Designing a minibinder for a luciferase-like domain

The binder covers a surface made of the target's N-terminal strand, the proline-rich loop that follows it, and a hydrophobic patch on and just beyond a neighbouring helix. The target is a luciferase-like domain-containing protein from a Chloroflexota bacterium, and the binder is a miniprotein of 65 residues. None of these binders has been made or assayed; all structures and binding outcomes are computed.

Target sequence: MKLLAMTLIPYAPDPVTGIRQSITDRLRSAVDTAILVEQLGFDGYGVGERHERPYLSSSPPVILSQIAAKTSVIRLFTTVTTLSLLDPVRAYEDYATLDHLSDGRLDLMIGKGNGTAQAELFHVTPEDQWERNRERV

Starting binder: MHLKLATVIVDLGQAKQILEDLKKIRKDPDATLDDLIKLAKKYKGYPVIITVIDEDGNVYEIRSN

A model of the two together, with the target as the first chain:
Amino acid sequence: MKLLAMTLIPYAPDPVTGIRQSITDRLRSAVDTAILVEQLGFDGYGVGERHERPYLSSSPPVILSQIAAKTSVIRLFTTVTTLSLLDPVRAYEDYATLDHLSDGRLDLMIGKGNGTAQAELFHVTPEDQWERNRERV
Amino acid sequence: MHLKLATVIVDLGQAKQILEDLKKIRKDPDATLDDLIKLAKKYKGYPVIITVIDEDGNVYEIRSN
């Protein structure tokens, strides 16, 4: 069985203790969790994309670049659900740059819908995802 | 039933413990969907979500709450 972990980086109080980190500490904890996930031998770690409150995950390539710099072998991923949130050329450029900076560890996952999207691990490069998005247009 | 892939959303609290528990289940070649359901229920009160794909391609979503 392959194991993946992912985060949407919600900025909210801990539901049991009521304690809330600062925004900076919450972002850094998402990055530092990648180190733990790699040390535990997981196959991948991902950052999903959300633009609504309470999430801090509006820029997955920025967060994943920090993760790539602090990890060495774990595969990295995000979900690509729509082209309407970003200019397609800029999205390609950001994820292609990240793929190079991570030494080819980036996978793109296709999500279908909001809170119930099925997570399937595909080895989909930014180039492959770009081709698929053109076919859907 | 053989499990192919499990994805855990680690968003708030208990992340280290949840990840360590999942590592233990991965090492068990006889691990079942029920083991993952029990894991998620252990963390009731936290928003644990586990998406599982079996070797037949069936998809399951397990929630702690």
């Amino acid at each position: 069985m392959k194991l993946l972990a992912m985060t949407l980086i919600p900025y909210a109080p801990d539901p049991v203790t009521g304690i809330r980190q600062s925004i900076t500490d919450r972002l850094r904890s998402a990055v530092d969790t990648a180190i733990l996930v790699e040390q535990l031998g997981f196959d991948g770690y991902g950052v999903g994309e959300r633009h609504e409150r309470p999430y801090l995950s509006s820029s997955p390539p920025v967060i994943l670049s920090q993760i790539a710099a602090k990890t060495s072998v774990i595969r990295l991923f995000t979900t690509v659900t729509t082209l309407s949130l970003l200019d397609p050329v800029r999205a390609y450029e950001d994820y292609a740059t990240l793929d190079h900076l991570s030494d080819g560890r980036l996978d793109l996952m296709i999500g279908k819908g909001n809170g119930t999207a099925q997570a399937e691990l595909f080895h989909v490069t930014p180039e492959d995802q770009w081709e698929r998005n053109r076919e859907r247009v | 039933m053989h499990l192919k892939l499990a994805t855990v959303i680690v968003d708030l609290g208990q992340a280290k413990q949840i990840l360590e528990d999942l590592k233990k289940i991965r090492k068990d070649p006889d691990a079942t969907l029920d083991d993952l359901i029990k894991l998620a229920k252990k963390y009731k009160g936290y928003p644990v979500i586990i998406t599982v794909i079996d070797e037949d391609g069936n998809v399951y979503e397990i929630r702690s709450n």

Each trial edits the running best, initially the starting binder, and is compared with it. Edits carry forward only when a trial produces a new running best.

1. Q: Does changing leucine 19 to methionine and leucine 22 to tyrosine make a better binder? A: No, a far worse one is predicted. Both positions lie in the binder's first helix. Met19 keeps leucine's contacts with target Leu36, Val37 and Phe42 and adds Leu40, while Tyr22 keeps target Phe42 and adds Leu3. The extra contacts do not explain the drop, though a flexible methionine or a bulky tyrosine may fit this patch less neatly.

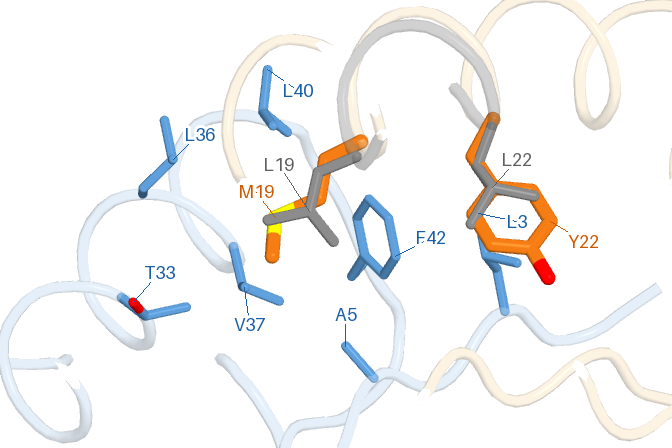
Leucine 19 to methionine and leucine 22 to tyrosine, with old side chains gray, new ones orange, and target residues, including Leu36 and Phe42, blue. These views use one predicted model apiece and draw its polar contacts as dashes; some don't hold up in repeat predictions, and the text doesn't count them.

2. Q: Does changing leucine 3 to alanine and valine 8 to isoleucine reduce binding? A: Yes, it reduces predicted binding. In the binder's opening loop, Ala3 still meets target Met1. In its first strand, Ile8 retains valine's backbone hydrogen bonds to target Leu4 and Met6 and its contact with Ala5. These unchanged partners leave the decline unexplained.

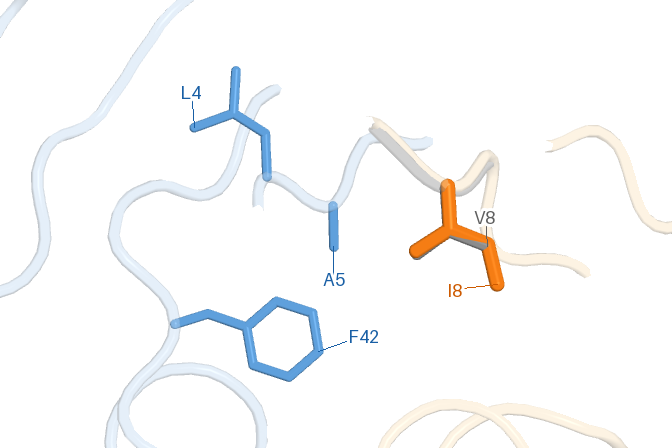
Valine 8 to isoleucine, beside target Leu4, Ala5 and Phe42.

3. Q: Does the variant with leucine 19 to alanine and tyrosine 46 to glutamine lose affinity? A: Yes, much of the predicted affinity is lost. Ala19 touches target Leu40 and Phe42 but no longer reaches Leu36 or Val37. In a binder loop, Gln46 gives up tyrosine's hydrogen bond to target Asp14 and its packing against Asp14, Pro15 and Val16. Either stripped patch could account for the result.

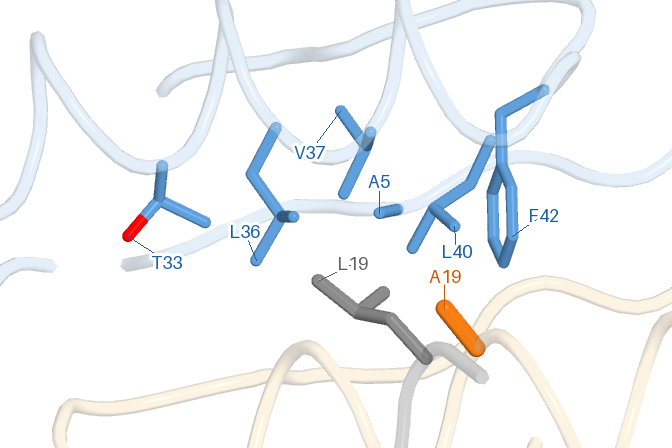
Leucine 19 to alanine, facing target Leu36, Val37, Leu40 and Phe42.

4. Q: Does changing valine 10 to isoleucine and leucine 12 to methionine improve the binder? A: No, predicted binding is about the same. Ile10 keeps the strand's backbone bond to target Met6 and adds one to Thr7. Just past the strand, Met12 trades leucine's contact with target Pro15 for glancing ones along the same loop. A small gain and loss may cancel.

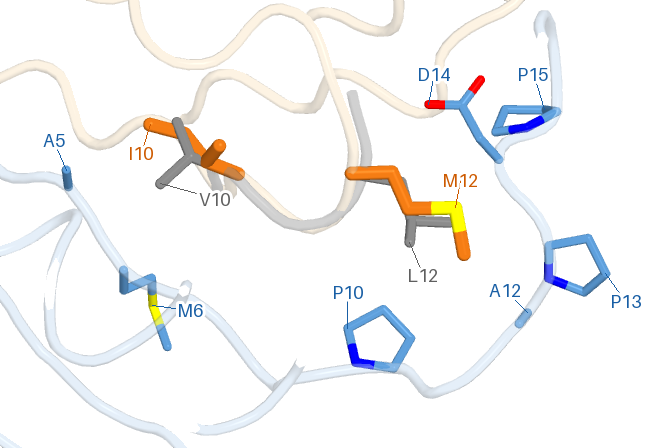
Valine 10 to isoleucine and leucine 12 to methionine, near target Met6, Pro10 and Pro15.

5. Q: Does changing leucine 22 to isoleucine and arginine 63 to lysine weaken binding? A: Yes, modelled binding weakens. Ile22 still meets target Phe42 and adds Leu3, while position 63, in the binder's third strand, has no lasting target contact either way. Isoleucine branches close to the backbone and may suit the helix less well, but neither edit is tried alone.

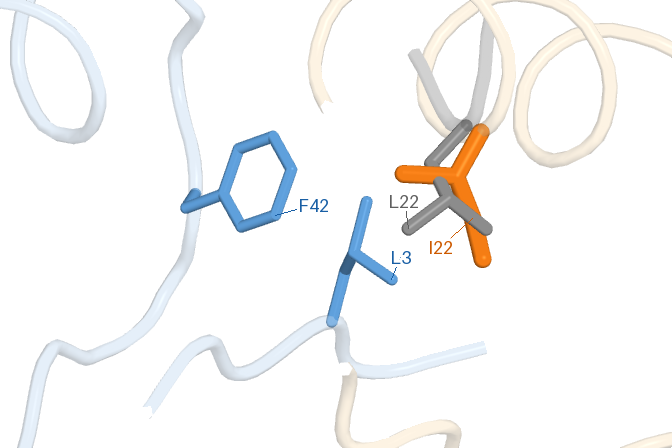
Leucine 22 to isoleucine, with target Leu3 and Phe42.

6. Q: Does the variant with lysine 4 to valine and valine 8 to isoleucine lose affinity? A: Yes, predicted affinity falls. Val4 preserves the opening loop's backbone bond to target Lys2, and Ile8 preserves those to target Leu4 and Met6. As in trial 2, binder Tyr46 stops packing against target Asp14. The repeat casts suspicion on Ile8, although it has a companion edit both times.

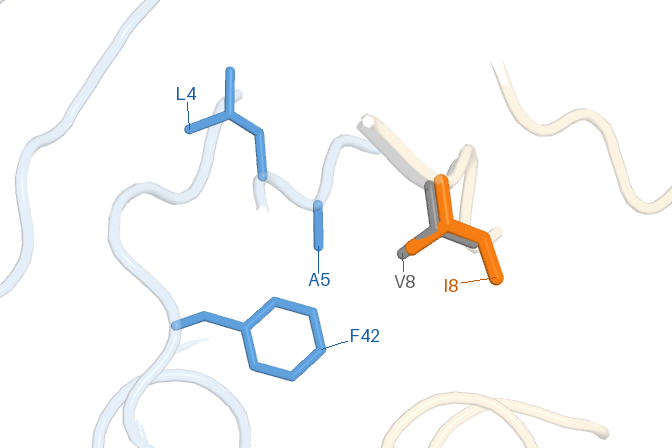
Valine 8 to isoleucine, next to target Leu4, Ala5 and Phe42.

7. Q: Does changing histidine 2 to asparagine and glutamate 61 to lysine make a better binder? A: Yes, it is predicted to, and both edits enter the running best. Position 2, near the binder's N-terminus, holds no stable target contact before or after. In the third strand, Glu61 grazes target Gly115, whereas Lys61 has no regular partner. Contacts do not explain the gain; the change in charge is one possible cause.

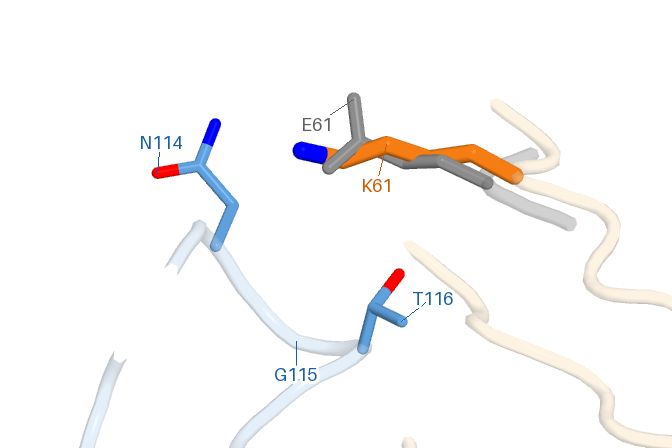
Glutamate 61 to lysine, near target Asn114, Gly115 and Thr116.

8. Q: Does changing lysine 23 to glutamate and arginine 26 to tyrosine reduce binding? A: Yes, predicted binding drops sharply. On the binder's first helix, Glu23 still rests against target Leu40. Tyr26 replaces arginine's salt bridge to target Asp43 with a hydrogen bond, and keeps the bond to the target backbone at Met1 but not Gly41. Both edits make the helix more negative, which may be unfavorable near target Asp43.

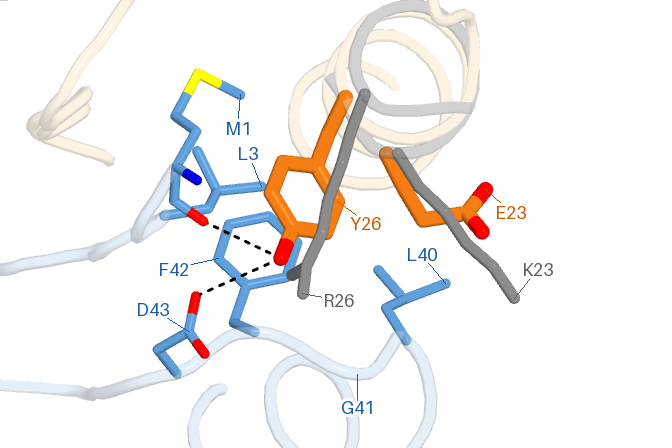
Arginine 26 to tyrosine and lysine 23 to glutamate, with target Met1, Leu40, Gly41 and Asp43.

9. Q: Does the variant with leucine 3 to phenylalanine and glycine 45 to phenylalanine lose affinity? A: Yes, a loss is predicted. Phe3 meets target Met1 as leucine does. Phe45 settles against target Val16, which glycine only brushes, while binder Leu22 exchanges target Phe42 for Leu3. The binder's loop may need glycine's backbone freedom, though the edits cannot be separated.

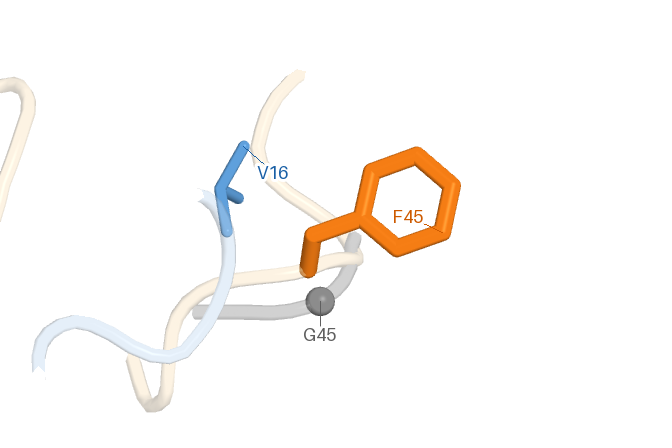
Glycine 45 to phenylalanine, beside target Val16.

10. Q: Does changing leucine 3 to arginine and valine 8 to serine improve the binder? A: No, it is predicted to be far worse. Arg3 lets go of target Met1, and the binder slides so that Ser8 pairs with the backbone of target Lys2 and Leu4 instead of Leu4 and Met6. Both edits remove hydrophobic surface, and serine favors strands less than valine, which may loosen this segment.

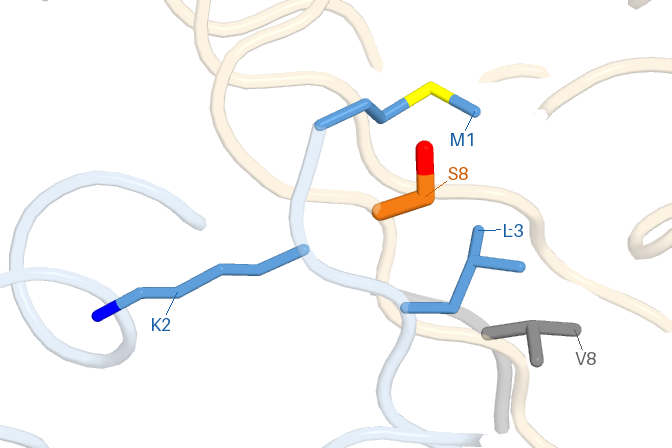
Valine 8 to serine, with the old binder laid onto the new pose beside target Met1, Lys2 and Leu3.

11. Q: Does changing isoleucine 9 to methionine and valine 59 to threonine reduce binding? A: No, predicted binding roughly holds. Met9 extends isoleucine's contact with target Met6 to Thr7 and Leu8. In the binder's third strand, Thr59 skims target Gly115 where valine skims Thr116. Binder Asp11 and Leu12 lose contacts, perhaps offsetting methionine's longer reach.

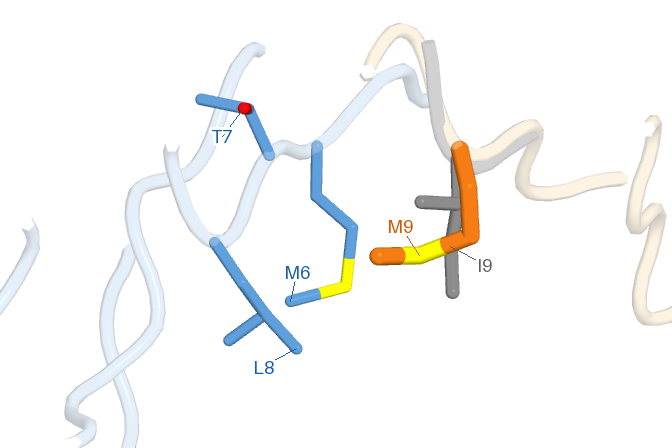
Isoleucine 9 to methionine, along target Met6, Thr7 and Leu8.

12. Q: Does the variant with leucine 22 to phenylalanine and isoleucine 25 to alanine lose affinity? A: Yes, the predicted loss is large. Leu22 sits against target Phe42, but the larger Phe22 only grazes it and target Leu3. Position 25 stays at the fringe of target Met1, and binder Tyr46 loses its hydrogen bond to target Asp14. The ring may fit poorly, or alanine may leave the helix less well supported.

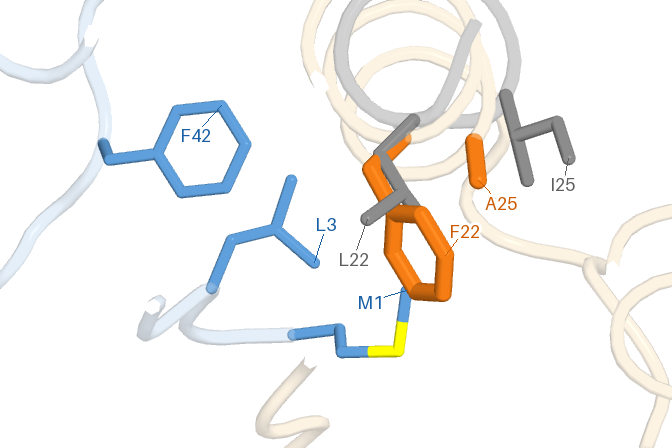
Leucine 22 to phenylalanine and isoleucine 25 to alanine, near target Met1, Leu3 and Phe42.

13. Q: Does changing leucine 5 to threonine and valine 8 to tryptophan make a better binder? A: No, a much worse one is expected. In the opening loop, Thr5 loses leucine's packing against target Lys2 and Leu4. Trp8 touches target Leu4, Met6, Phe77 and Ala117 but forfeits valine's backbone hydrogen bonds, and its strand neighbours lose contacts too. Its bulk plausibly disrupts the pairing of the strands.

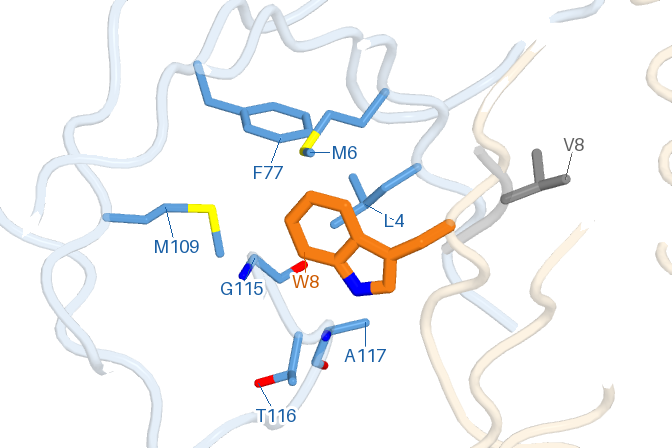
Valine 8 to tryptophan, among target Leu4, Met6, Phe77 and Ala117.

14. Q: Does changing leucine 5 to asparagine and arginine 26 to tyrosine reduce binding? A: No, it increases predicted binding, and both edits join the running best. Asn5 leaves target Lys2 and Leu4 and only brushes Met1. Tyr26 trades the salt bridge with target Asp43 for a hydrogen bond and lies against hydrophobic target Met1, Leu3 and Phe42. The binder's strand slips by two residues: Val8 now pairs with target Lys2 and Leu4, Val10 with target Leu4 and Met6, and Leu12 with target Met6. Tyr26 in trial 8 and a similar slip in trial 10 both accompany large predicted losses, so the benefit probably depends on the combination.

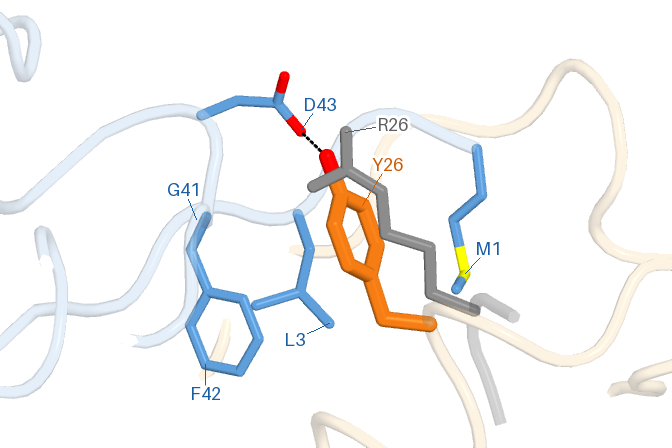
Arginine 26 to tyrosine, with target Met1, Leu3, Phe42 and Asp43.

15. Q: Does the variant with leucine 12 to arginine and tyrosine 46 to phenylalanine lose affinity? A: Yes, computed affinity falls steeply. The binder repositions, and Arg12 touches target Pro10 in place of leucine's contact with Ala5 and backbone bond to Met6. Phe46, lacking the hydroxyl, loses the hydrogen bond to target Asp14 and retains only Val16. Binder Gln14 also loses its bonds to the backbone of target Ala12 and Pro13, so several anchors appear to fail together.

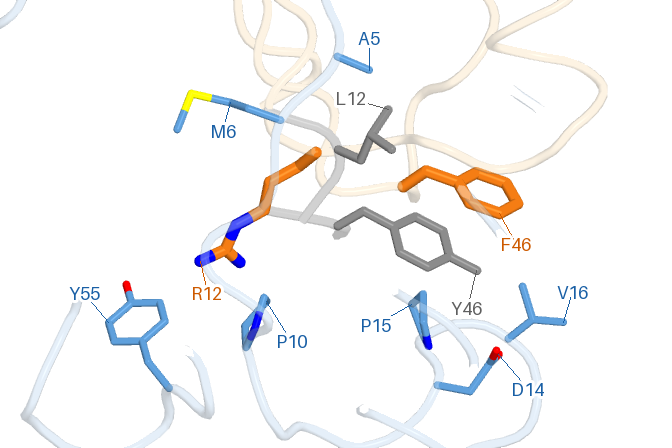
Leucine 12 to arginine and tyrosine 46 to phenylalanine, near target Ala5, Pro10, Asp14 and Val16.

16. Q: Does changing leucine 12 to glutamine and lysine 23 to arginine improve the binder? A: No, it is predicted to bind worse. Gln12 keeps the backbone bond to target Met6 but loses Ala5, and Arg23 keeps target Leu40 but loses Phe42. Together with trial 15, this suggests that position 12 prefers a nonpolar side chain, although Arg23 may contribute.

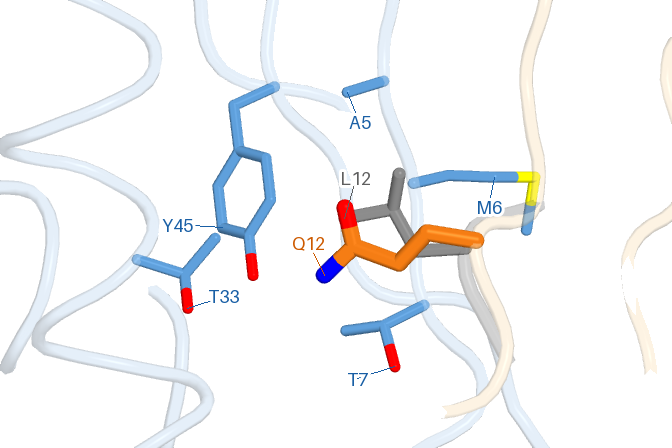
Leucine 12 to glutamine, beside target Ala5, Met6 and Thr7.

17. Q: Does changing alanine 6 to tyrosine and aspartate 11 to glutamate weaken binding? A: Yes, modelled binding is weaker. Just before the binder's strand, Tyr6 retains the backbone bond to target Lys2. Within it, Glu11 presses against target Met6 and Leu8, which aspartate only skims. Elsewhere, binder Leu12 loses target Ala5, and binder Leu22 and Lys23 lose target Phe42, which may outweigh the gains.

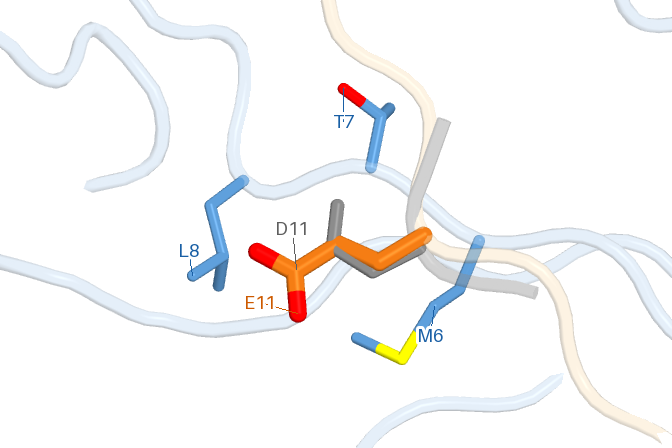
Aspartate 11 to glutamate, along target Met6, Thr7 and Leu8.

18. Q: Does the variant with isoleucine 9 to valine and glutamine 14 to leucine lose affinity? A: No, predicted affinity is about preserved. Val9 keeps target Leu4 and Met6 but falls short of Met109. In the following loop, Leu14 keeps target Pro10 and exchanges glutamine's hydrogen bonds to Ala12 and Pro13 for contact with Pro15. Nonpolar packing against the prolines may compensate.

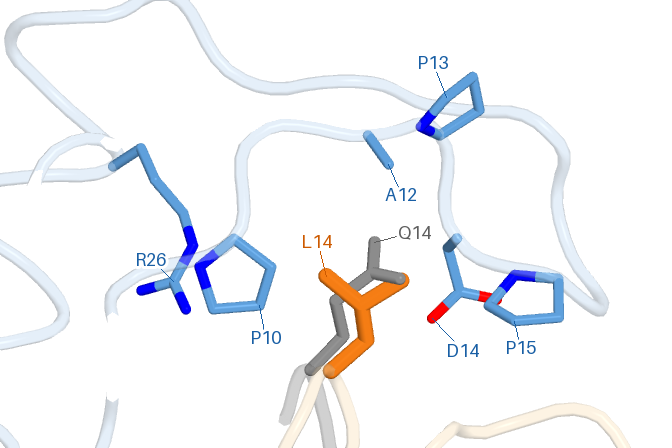
Glutamine 14 to leucine, with target Pro10, Ala12, Pro13 and Pro15.

19. Q: Does changing leucine 3 to phenylalanine and leucine 19 to alanine make a better binder? A: No, a worse one is predicted. Phe3 keeps only a trace of leucine's contact with target Met1. Ala19 retains target Phe42 but, as in trial 3, loses Leu36 and Val37. A methyl group seems too small to cover this face of the target helix.

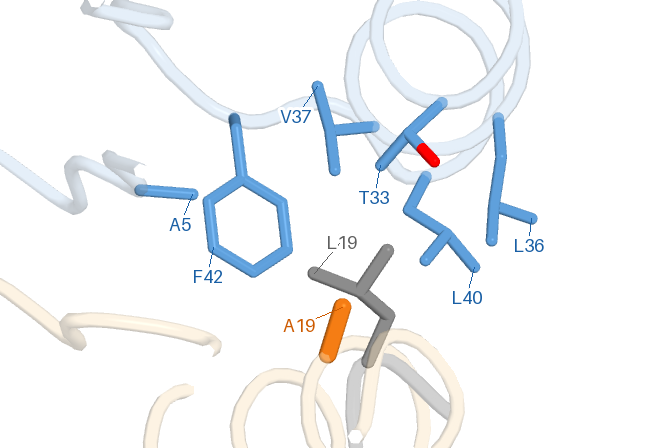
Leucine 19 to alanine, opposite target Leu36, Val37 and Phe42.

The overall best is the design from trial 14, which is predicted to bind far better than the start, with a confidently modelled interface. It carries histidine 2 to asparagine, leucine 5 to asparagine, arginine 26 to tyrosine and glutamate 61 to lysine.

Final binder: MNLKNATVIVDLGQAKQILEDLKKIYKDPDATLDDLIKLAKKYKGYPVIITVIDEDGNVYKIRSN

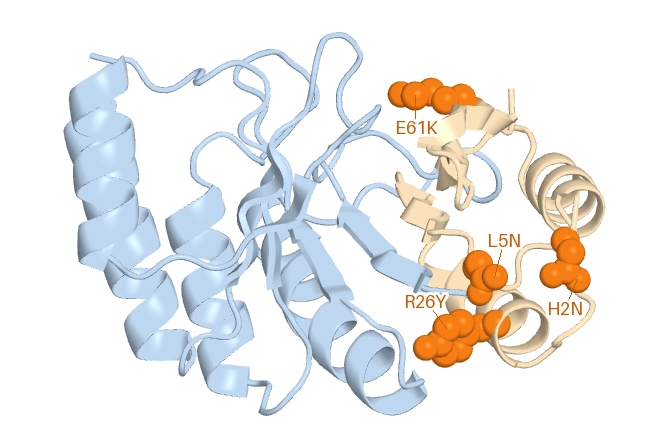
The final complex, with the target pale blue, the binder pale orange and side chains that differ from the start as orange spheres.

Because the edits come in pairs, the needs of single positions are inferences. The predictions favor a binder strand that pairs with the backbone of target Lys2, Leu4 and Met6, here through binder Ala6, Val8, Val10 and Leu12. Valine is preferred at binder position 8, where every variant with isoleucine, serine or tryptophan fares worse. Position 9 tolerates other nonpolar side chains, and position 12 appears to want one.

Over target Leu36, Val37, Leu40 and Phe42, the predictions favor leucines at binder positions 19 and 22 and lysine at 23. Binder Tyr26, bridging a hydrophobic patch and target Asp43, is favored in company with Asn5. Binder Asn2 and Lys61 help as a pair without any evident contact. At target Asp14, Pro15 and Val16, the favored partner is binder Tyr46, which supplies both a ring and a hydroxyl.

The predictions argue against shrinking binder Leu19, placing aromatic rings at 22, introducing polar side chains at 8 or 12, or removing the hydroxyl at 46. On this surface they favor side chains that fit while preserving the strand pairing, and extra contacts alone are no sign of a better design.